# Shaping a Nanobody Against a MarR Family Regulator

The target was a MarR family transcriptional regulator from Cytophagales, or possibly one domain of it.

Target sequence: MTEQEFTILDELYFLTSYQDLSEAVGLEEAALLNSLKSLLEKKWIRCYKEADQELPYEDTDLEKDYARYYYLASKEGLLKHNQQ

Starting nanobody sequence: QVQLVESGGGSVQAGGSLRLSCAASGSTSSIVIVGWFRQAPGKEREGVAALNVRKGRTYYANSVKGRFTVSLDNAKNTVYLQMNSLKPEDTALYYCAAILDLDSVPVDYGDFDYWGQGTQVTVSA

A model of the two together, with the target as the first chain:
């Protein structure tokens, strides 16, 4: 787990819009996007189009739509975060 | 193997305060995270506050920051949610939930393993 990934998970205990996440972590957009891809691929976070509409990673278009999504840490993500 | 029981709900006027309790029993030493969630009629369940029990860190939804405080009484195996400056939009059924350090993967919102039955909070204008 990278330091950037840890910081992101710390802000995703609850469903969080991209805008709120970006403001909270203060990362450059490219760095945040790359970290979100890594976290989704590892299944440490989940992606939502709406509060009640989770998107599996394979159904996302992160390059185009990352700023329209919501993110939430998974149980595995929170347990990995707790191990730090 | 964990049971969670909420209490302390009730009716209050806007600006008032309530304290919710989440009493845990059973294999409580396995609890890593305790979370508070709420669901208003016709809305999706949402996270409110959480406590990482091992590290003592607390987390809050933006809508409640500065108004709600979560705390732990280890002797009583009880987590509290102190709710101050209550607003009508805080009206909901409030649940506590726990993540345990287990191999199983839950299927519910936020992947929490155990849930309480809920306690109603009603805030009138």
């Amino acid at each position: 787990m990278t330091e950037q990934e840890f910081t992101i998970l710390d802000e995703l205990y609850f469903l969080t819009s991209y805008q709120d996440l970006s403001e909270a972590v203060g990362l450059e957009e490219a760095a945040l996007l790359n970290s979100l891809k890594s976290l989704l691929e590892k299944k440490w976070i989940r992606c939502y189009k709406e509060a009640d509409q989770e998107l599996p990673y394979e159904d996302t278009d992160l390059e185009k739509d990352y700023a329209r999504y919501y993110y939430l840490a998974s149980k595995e993500g929170l347990l990995k975060h707790n191990q730090q | 193997q964990v049971q969670l029981v909420e209490s302390g709900g009730g009716s209050v006027q806007a600006g008032g305060s309530l304290r919710l309790s989440c009493a845990a029993s059973g294999s409580t030493s396995s609890i890593v995270i305790v979370g508070w969630f709420r669901q208003a009629p016709g809305k999706e369940r949402e996270g409110v506050a959480a406590l990482n029990v091992r590290k003592g860190r607390t987390y809050y939804a933006n809508s409640v920051k500065g108004r709600f405080t979560v705390s732990l009484d280890n002797a009583k195996n009880t987590v509290y949610l102190q709710m101050n400056s209550l607003k009508p939009e805080d009206t909901a059924l409030y649940y506590c939930a726990a993540i345990l350090d287990l191999d199983s993967v839950p299927v519910d919102y936020g992947d929490f393993d155990y849930w309480g039955q809920g306690t109603q909070v009603t805030v009138s204008a």

The site on the target included an aromatic loop bearing Tyr13 and Phe14, the acidic Asp10 and Glu11 just before it, and a helical stretch from Lys75 to Asn82. The nanobody approached with all three of its binding loops, CDR1, CDR2 and CDR3. Residues are numbered sequentially along each chain, not by an antibody convention.

All structures and binding effects described here were computed, and only experiments could confirm them. Each variant was built from and compared with the baseline, the best design up to that point.

## Variant 1: Positions 100 and 112

Changing leucine 100 to valine and phenylalanine 112 to tyrosine pushed predicted binding upward. In CDR3, either residue at 100 only grazed target Lys75 and Leu79, and neither ring at 112 held a lasting contact. The contacts did not explain the gain, and neither substitution could be credited alone. Both entered the baseline.

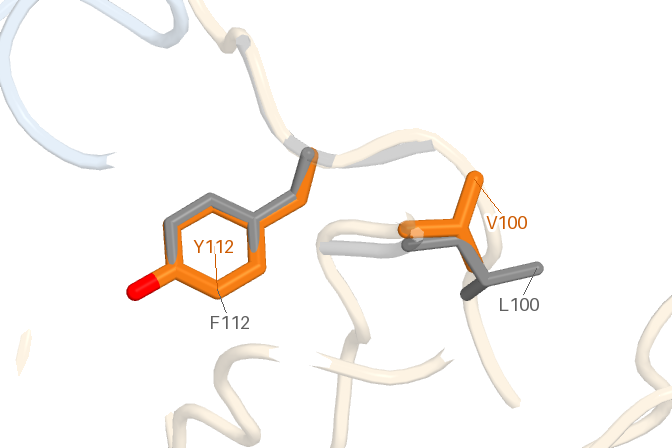
Leucine 100 to valine and phenylalanine 112 to tyrosine, with old side chains gray and new ones orange; target residues, blue in close-ups, are too distant to appear here. Throughout, dashed lines are the polar contacts of just the one model drawn; the discussion ignores those that don't recur across predictions.

## Variant 2: Positions 50 and 107

Modelled binding after changing alanine 50 to phenylalanine and valine 107 to aspartate was weaker. In CDR2, alanine had rested against target Phe14, and the larger ring reached Tyr13 as well. Position 107 in CDR3 stayed unengaged. Crowding at the aromatic loop or the new charge may have outweighed the extra packing, and the pair was dropped.

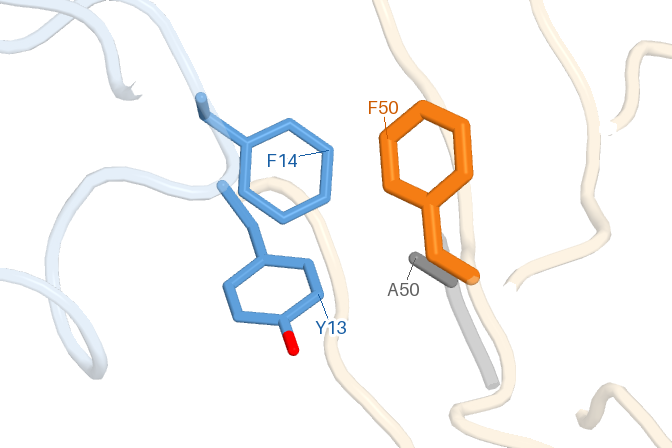
Alanine 50 to phenylalanine, beside target Tyr13 and Phe14.

## Variant 3: Positions 52 and 59

The substitutions were asparagine 52 to leucine and tyrosine 59 to glutamate, and the computed verdict was a less stable complex. Both removed CDR2 hydrogen bonds, from position 52 to target Asn82 and from position 59 to target Asp10. Glutamate also placed a negative charge near Asp10. Lost polar bonds and repulsion plausibly both contributed; neither substitution was kept.

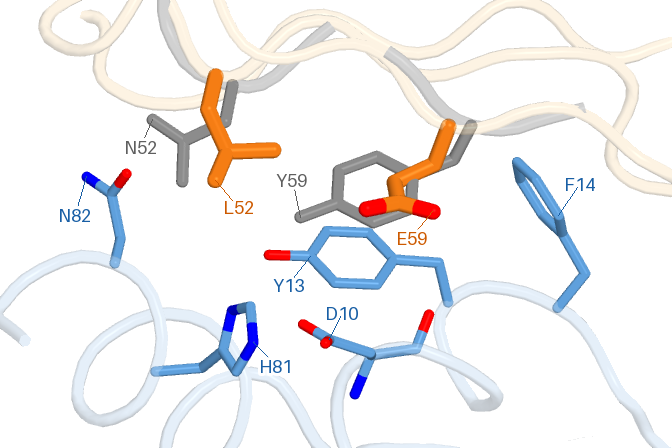
Asparagine 52 to leucine and tyrosine 59 to glutamate, with target Asp10, Tyr13 and Asn82.

## Variant 4: Position 55

For lysine 55 to arginine, the predicted consequence for complex formation was negligible. The CDR2 lysine had touched target Asn82 and hydrogen-bonded to the Gln84 backbone, whereas arginine lay against target Phe6. The trade was apparently even, and lysine stayed.

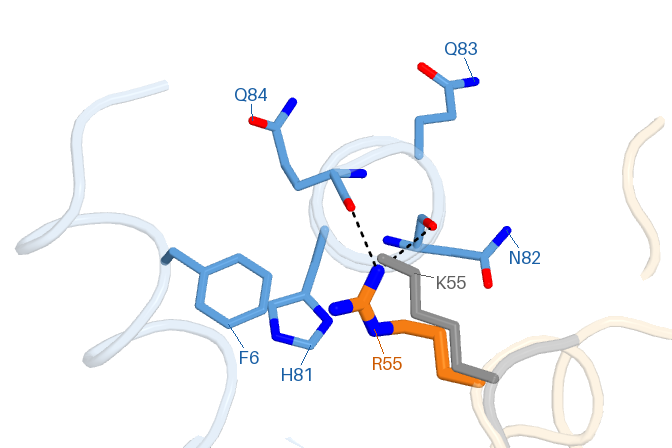
Lysine 55 to arginine, with target Phe6, Asn82 and Gln84.

## Variant 5: Position 104

According to the model, changing serine 104 to asparagine probably left recognition of the target intact. This CDR3 serine had hydrogen-bonded to target Lys75, while asparagine found no regular partner. The bond seemed to be worth little, as is common when water can replace a polar contact. The baseline stood.

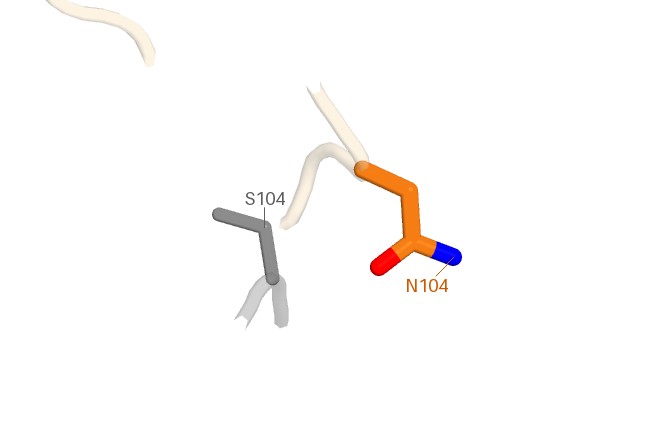
Serine 104 to asparagine, with the old binder superimposed on the new pose and no target residue within range.

## Variant 6: Position 55

Changing lysine 55 to threonine was predicted to leave binding about the same. The shorter side chain lost the hydrogen bond to the target's Gln84 backbone and merely brushed Asn82. As in variant 4, the lysine's contacts appeared dispensable, but replacing it brought no advantage, so it remained.

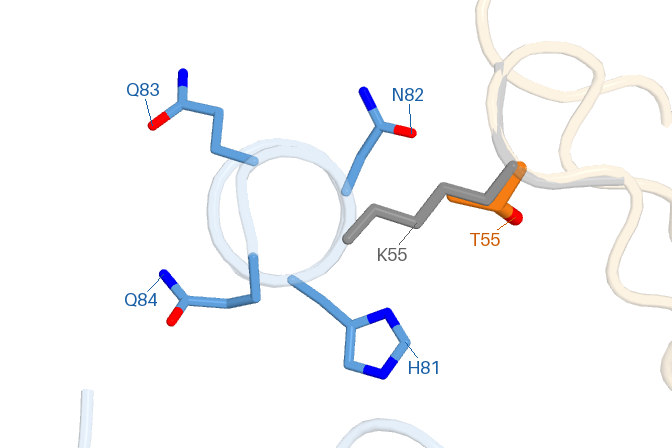
Lysine 55 to threonine, alongside target His81 through Gln84.

## Variant 7: Positions 52 and 107

Changing asparagine 52 to lysine and valine 107 to phenylalanine pushed computed binding downward. Lysine hydrogen-bonded to target His81 instead of Asn82, while position 107 again held no lasting contact. In CDR1, Val32 lost target Leu79 and Asn82, and Ile33 lost target Tyr13. The longer side chain may have disturbed this neighbouring loop. The pair was discarded.

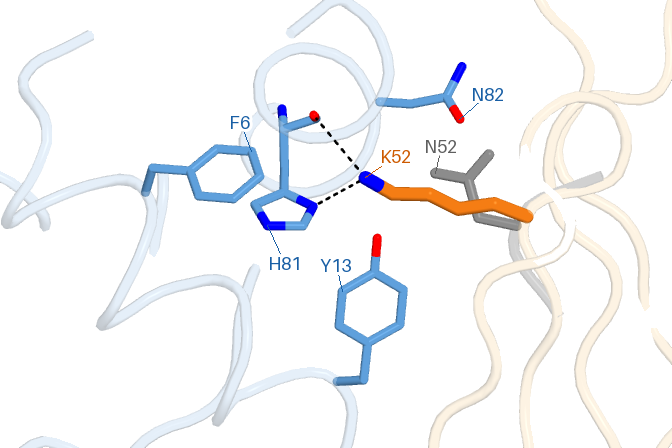
Asparagine 52 to lysine, with target Tyr13, His81 and Asn82.

## Variant 8: Position 59

Predicted binding after changing tyrosine 59 to methionine was stronger. Tyrosine had hydrogen-bonded to target Asp10 and packed against Asp10 and Tyr13. Methionine gave up that bond but lay along target Glu11, Leu12, Tyr13 and Phe14. Binder Phe37 now met target Phe14, and binder Asn52 hydrogen-bonded to target Tyr13, although CDR1 lost packing against the helix. A flexible, unbranched side chain probably let the aromatic loop settle more closely against the nanobody. Met59 joined the baseline.

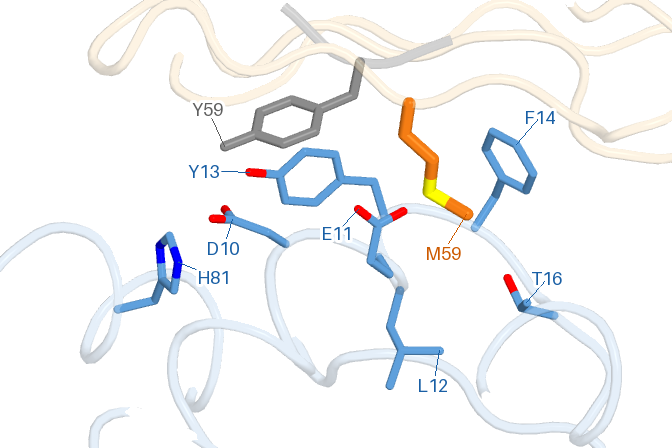
Tyrosine 59 to methionine, with target Asp10 through Phe14.

## Variant 9: Positions 52 and 113

The substitutions were asparagine 52 to glutamine and aspartate 113 to glutamate; the computed effect on binding was strongly destabilizing. Each added only a methylene group. Gln52 kept the hydrogen bond to target Tyr13 but bonded to His81 in place of Asn82, while Glu113 in CDR3 preserved the salt bridge to target Lys75. Reach thus seemed to matter even when chemistry was conserved. Neither was retained.

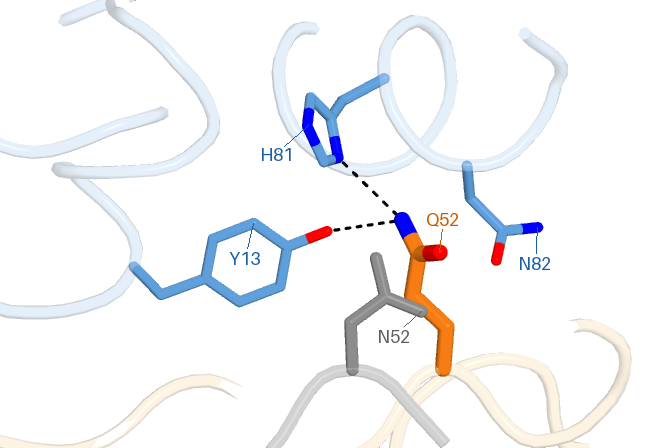
Asparagine 52 to glutamine, with target Tyr13, His81 and Asn82.

## Variant 10: Positions 55 and 99

For lysine 55 to tyrosine with isoleucine 99 to threonine, the modelled consequence for complex formation was a large loss. Tyrosine retained packing against target Phe6, His81 and Asn82 and added a hydrogen bond to the Gln84 backbone. In CDR3, threonine still touched target Lys75. The contacts offered no clear cause, although threonine supplies less nonpolar surface than isoleucine. The baseline was unchanged.

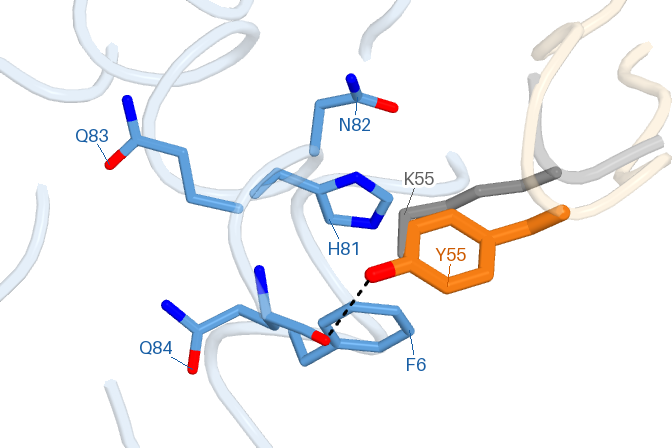
Lysine 55 to tyrosine, with target Phe6, His81, Asn82 and Gln84.

## Variant 11: Position 100

According to the model, changing valine 100 to tryptophan probably impaired recognition severely. The hydrogen bond from this residue's backbone to target Lys75 survived, but binder Ala50 and Asn52 lost their hold on target Tyr13. The bulky indole may have altered how the rest of the interface was seated. Valine stayed.

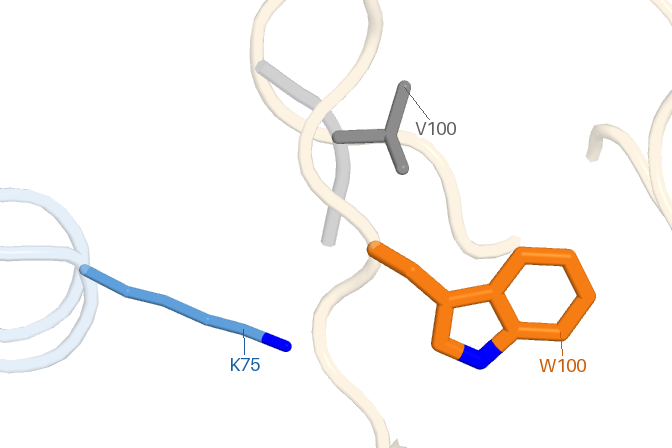
Valine 100 to tryptophan, near target Lys75.

## Variant 12: Position 59

Changing methionine 59 to phenylalanine was predicted to lower binding sharply. Like the original tyrosine, the ring touched target Asp10 and Tyr13, leaving Glu11, Leu12 and Phe14. Binder Phe37 also parted from target Phe14, and binder Asn52 from target Tyr13. Methionine was kept; its advantage evidently involved shape as well as hydrophobicity.

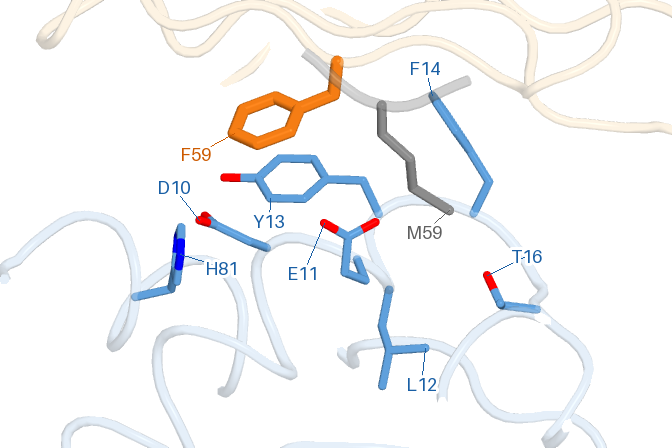
Methionine 59 to phenylalanine, with target Asp10 through Phe14.

## Variant 13: Positions 59 and 110

Changing methionine 59 to aspartate and glycine 110 to serine pushed predicted binding far downward. Aspartate kept only the packing against target Tyr13 and brought a like charge close to Glu11. In CDR3, serine lost the hydrogen bond that the glycine backbone had made to target Arg46. Either could have been costly, and both were dropped.

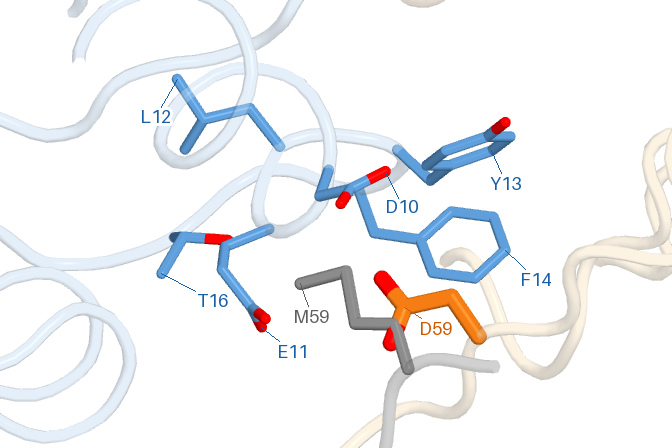
Methionine 59 to aspartate, with target Glu11, Tyr13 and Phe14.

## Variant 14: Positions 50 and 112

Computed binding after changing alanine 50 to arginine and tyrosine 112 to isoleucine was much weaker. In this baseline, binder Tyr112 hydrogen-bonded to the backbone of target Tyr13, which isoleucine's side chain could not do. Arginine bonded to that backbone itself and still packed against Tyr13 and Phe14, but binder Ile33 and Asn52 lost contact with Tyr13, suggesting crowding. The pair was set aside.

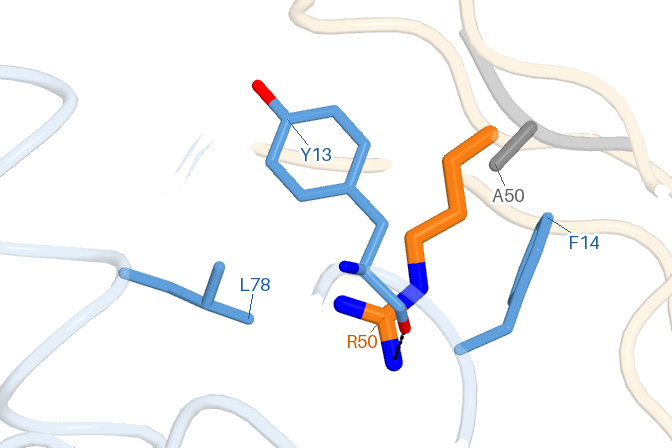
Alanine 50 to arginine, with target Tyr13, Phe14 and Leu78.

## Variant 15: Positions 100 and 101

The substitutions were valine 100 to aspartate and aspartate 101 to proline, and the modelled verdict was a far less stable complex. Position 100 kept its backbone hydrogen bond to target Lys75, and position 101 its packing against target Leu79. However, the nanobody shifted, losing contacts with target Tyr13 and Phe14. Proline's restricted backbone or the relocated charge may have reshaped CDR3. Neither was adopted.

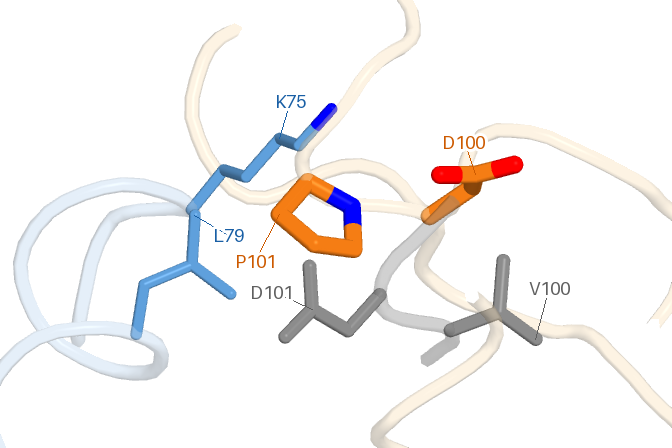
Valine 100 to aspartate and aspartate 101 to proline, with target Lys75 and Leu79.

## Variant 16: Positions 54 and 105

Changing arginine 54 to lysine and valine 105 to methionine made no appreciable difference to predicted complex formation. Before and after, position 54 in CDR2 only skimmed target Asn82, as position 105 in CDR3 did target Lys75. Such peripheral positions presumably tolerated similar chemistry. The baseline stood.

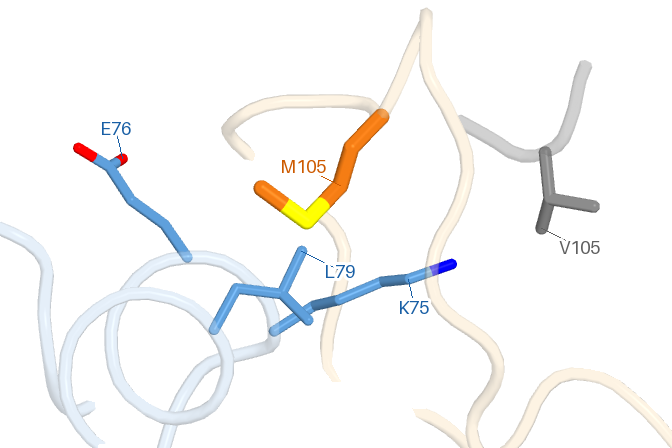
Valine 105 to methionine, with target Lys75, Glu76 and Leu79 and the old binder superimposed on the new pose.

## Variant 17: Positions 109 and 110

According to the model, changing tyrosine 109 to aspartate and glycine 110 to serine probably impaired recognition greatly. Neither residue at 109 engaged the target consistently, but position 110 again lost its backbone hydrogen bond to target Arg46. Glycine may have allowed a CDR3 conformation that serine disfavored, although that substitution was never tested alone. Both were rejected.

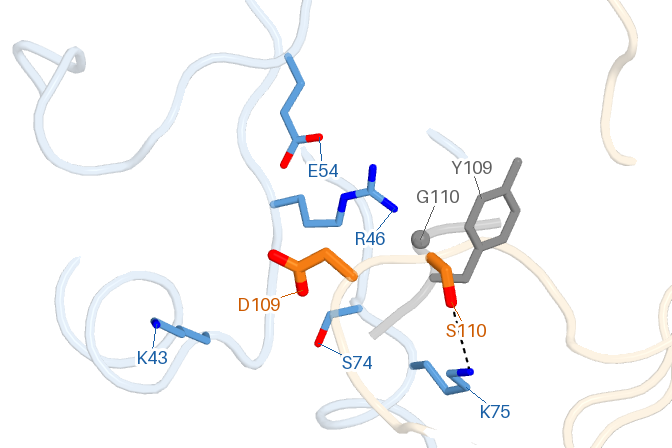
Tyrosine 109 to aspartate and glycine 110 to serine, with target Lys43, Arg46 and Lys75.

## Variant 18: Positions 32 and 55

Changing valine 32 to alanine and lysine 55 to arginine was predicted to raise binding. In CDR1, valine had grazed target Leu79 and Asn82, and alanine grazed only Asn82. Arginine preserved the packing against target Phe6, His81 and Asn82 and added a salt bridge to Asp10. Binder Asp111 also gained a salt bridge to target Arg46. Arginine alone had been neutral in variant 4, so the gain may have depended on Ala32, or on Met59 having freed target Asp10. Both substitutions were kept.

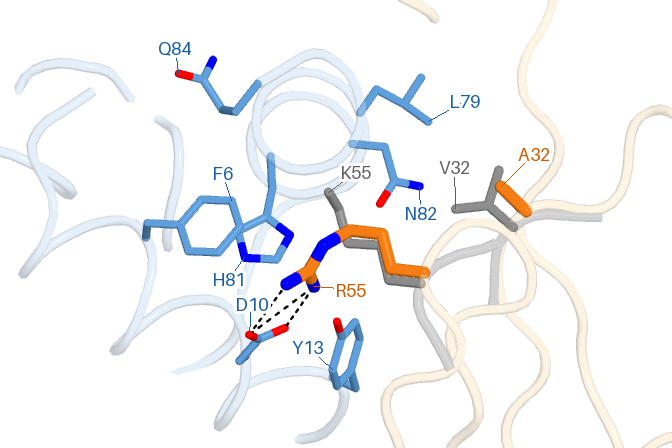
Valine 32 to alanine and lysine 55 to arginine, with target Phe6, Asp10, His81 and Asn82.

## What the target wants from a binder

Variant 18 was the best design, carrying Ala32, Arg55, Met59, Val100 and Tyr112. Its interface was modelled with confidence, and its predicted binding was far better than that of the starting nanobody.

Final sequence: QVQLVESGGGSVQAGGSLRLSCAASGSTSSIAIVGWFRQAPGKEREGVAALNVRRGRTMYANSVKGRFTVSLDNAKNTVYLQMNSLKPEDTALYYCAAIVDLDSVPVDYGDYDYWGQGTQVTVSA

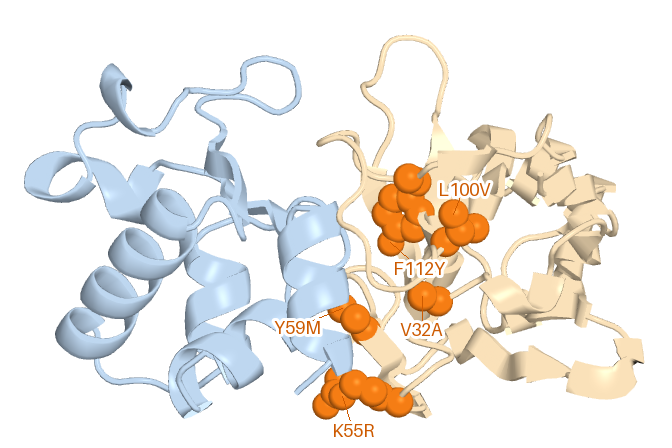
The final complex, with the target pale blue, the binder pale orange and side chains that differ from the start as orange spheres.

The predictions favored a close fit around target Tyr13 and Phe14. The clearest evidence was for a flexible, nonpolar methionine at binder position 59, with Ile33 and Phe37 packing against the same loop. Paired substitutions also pointed to a small residue at 50, a short amide at 52 and a hydrogen-bonding tyrosine at 112.

Around this core, the favored design matched the target's charges. Binder Arg55 and Arg57 met the acidic patch of target Asp10 and Glu11, while binder Asp111 and Asp113 paired with target Arg46 and Lys75, respectively. Binder Ile99 and the backbone of a compact Val100 also held Lys75.

The predictions disfavored aromatic rings at binder position 59 and tryptophan at 100. Less certainly, because these came in pairs, they disfavored acids at 59, bulk at 50, replacement of Asn52 or Gly110, and proline at 101. Across the series, keeping or adding a local contact was often not enough when the binder's hold on target Tyr13 loosened elsewhere.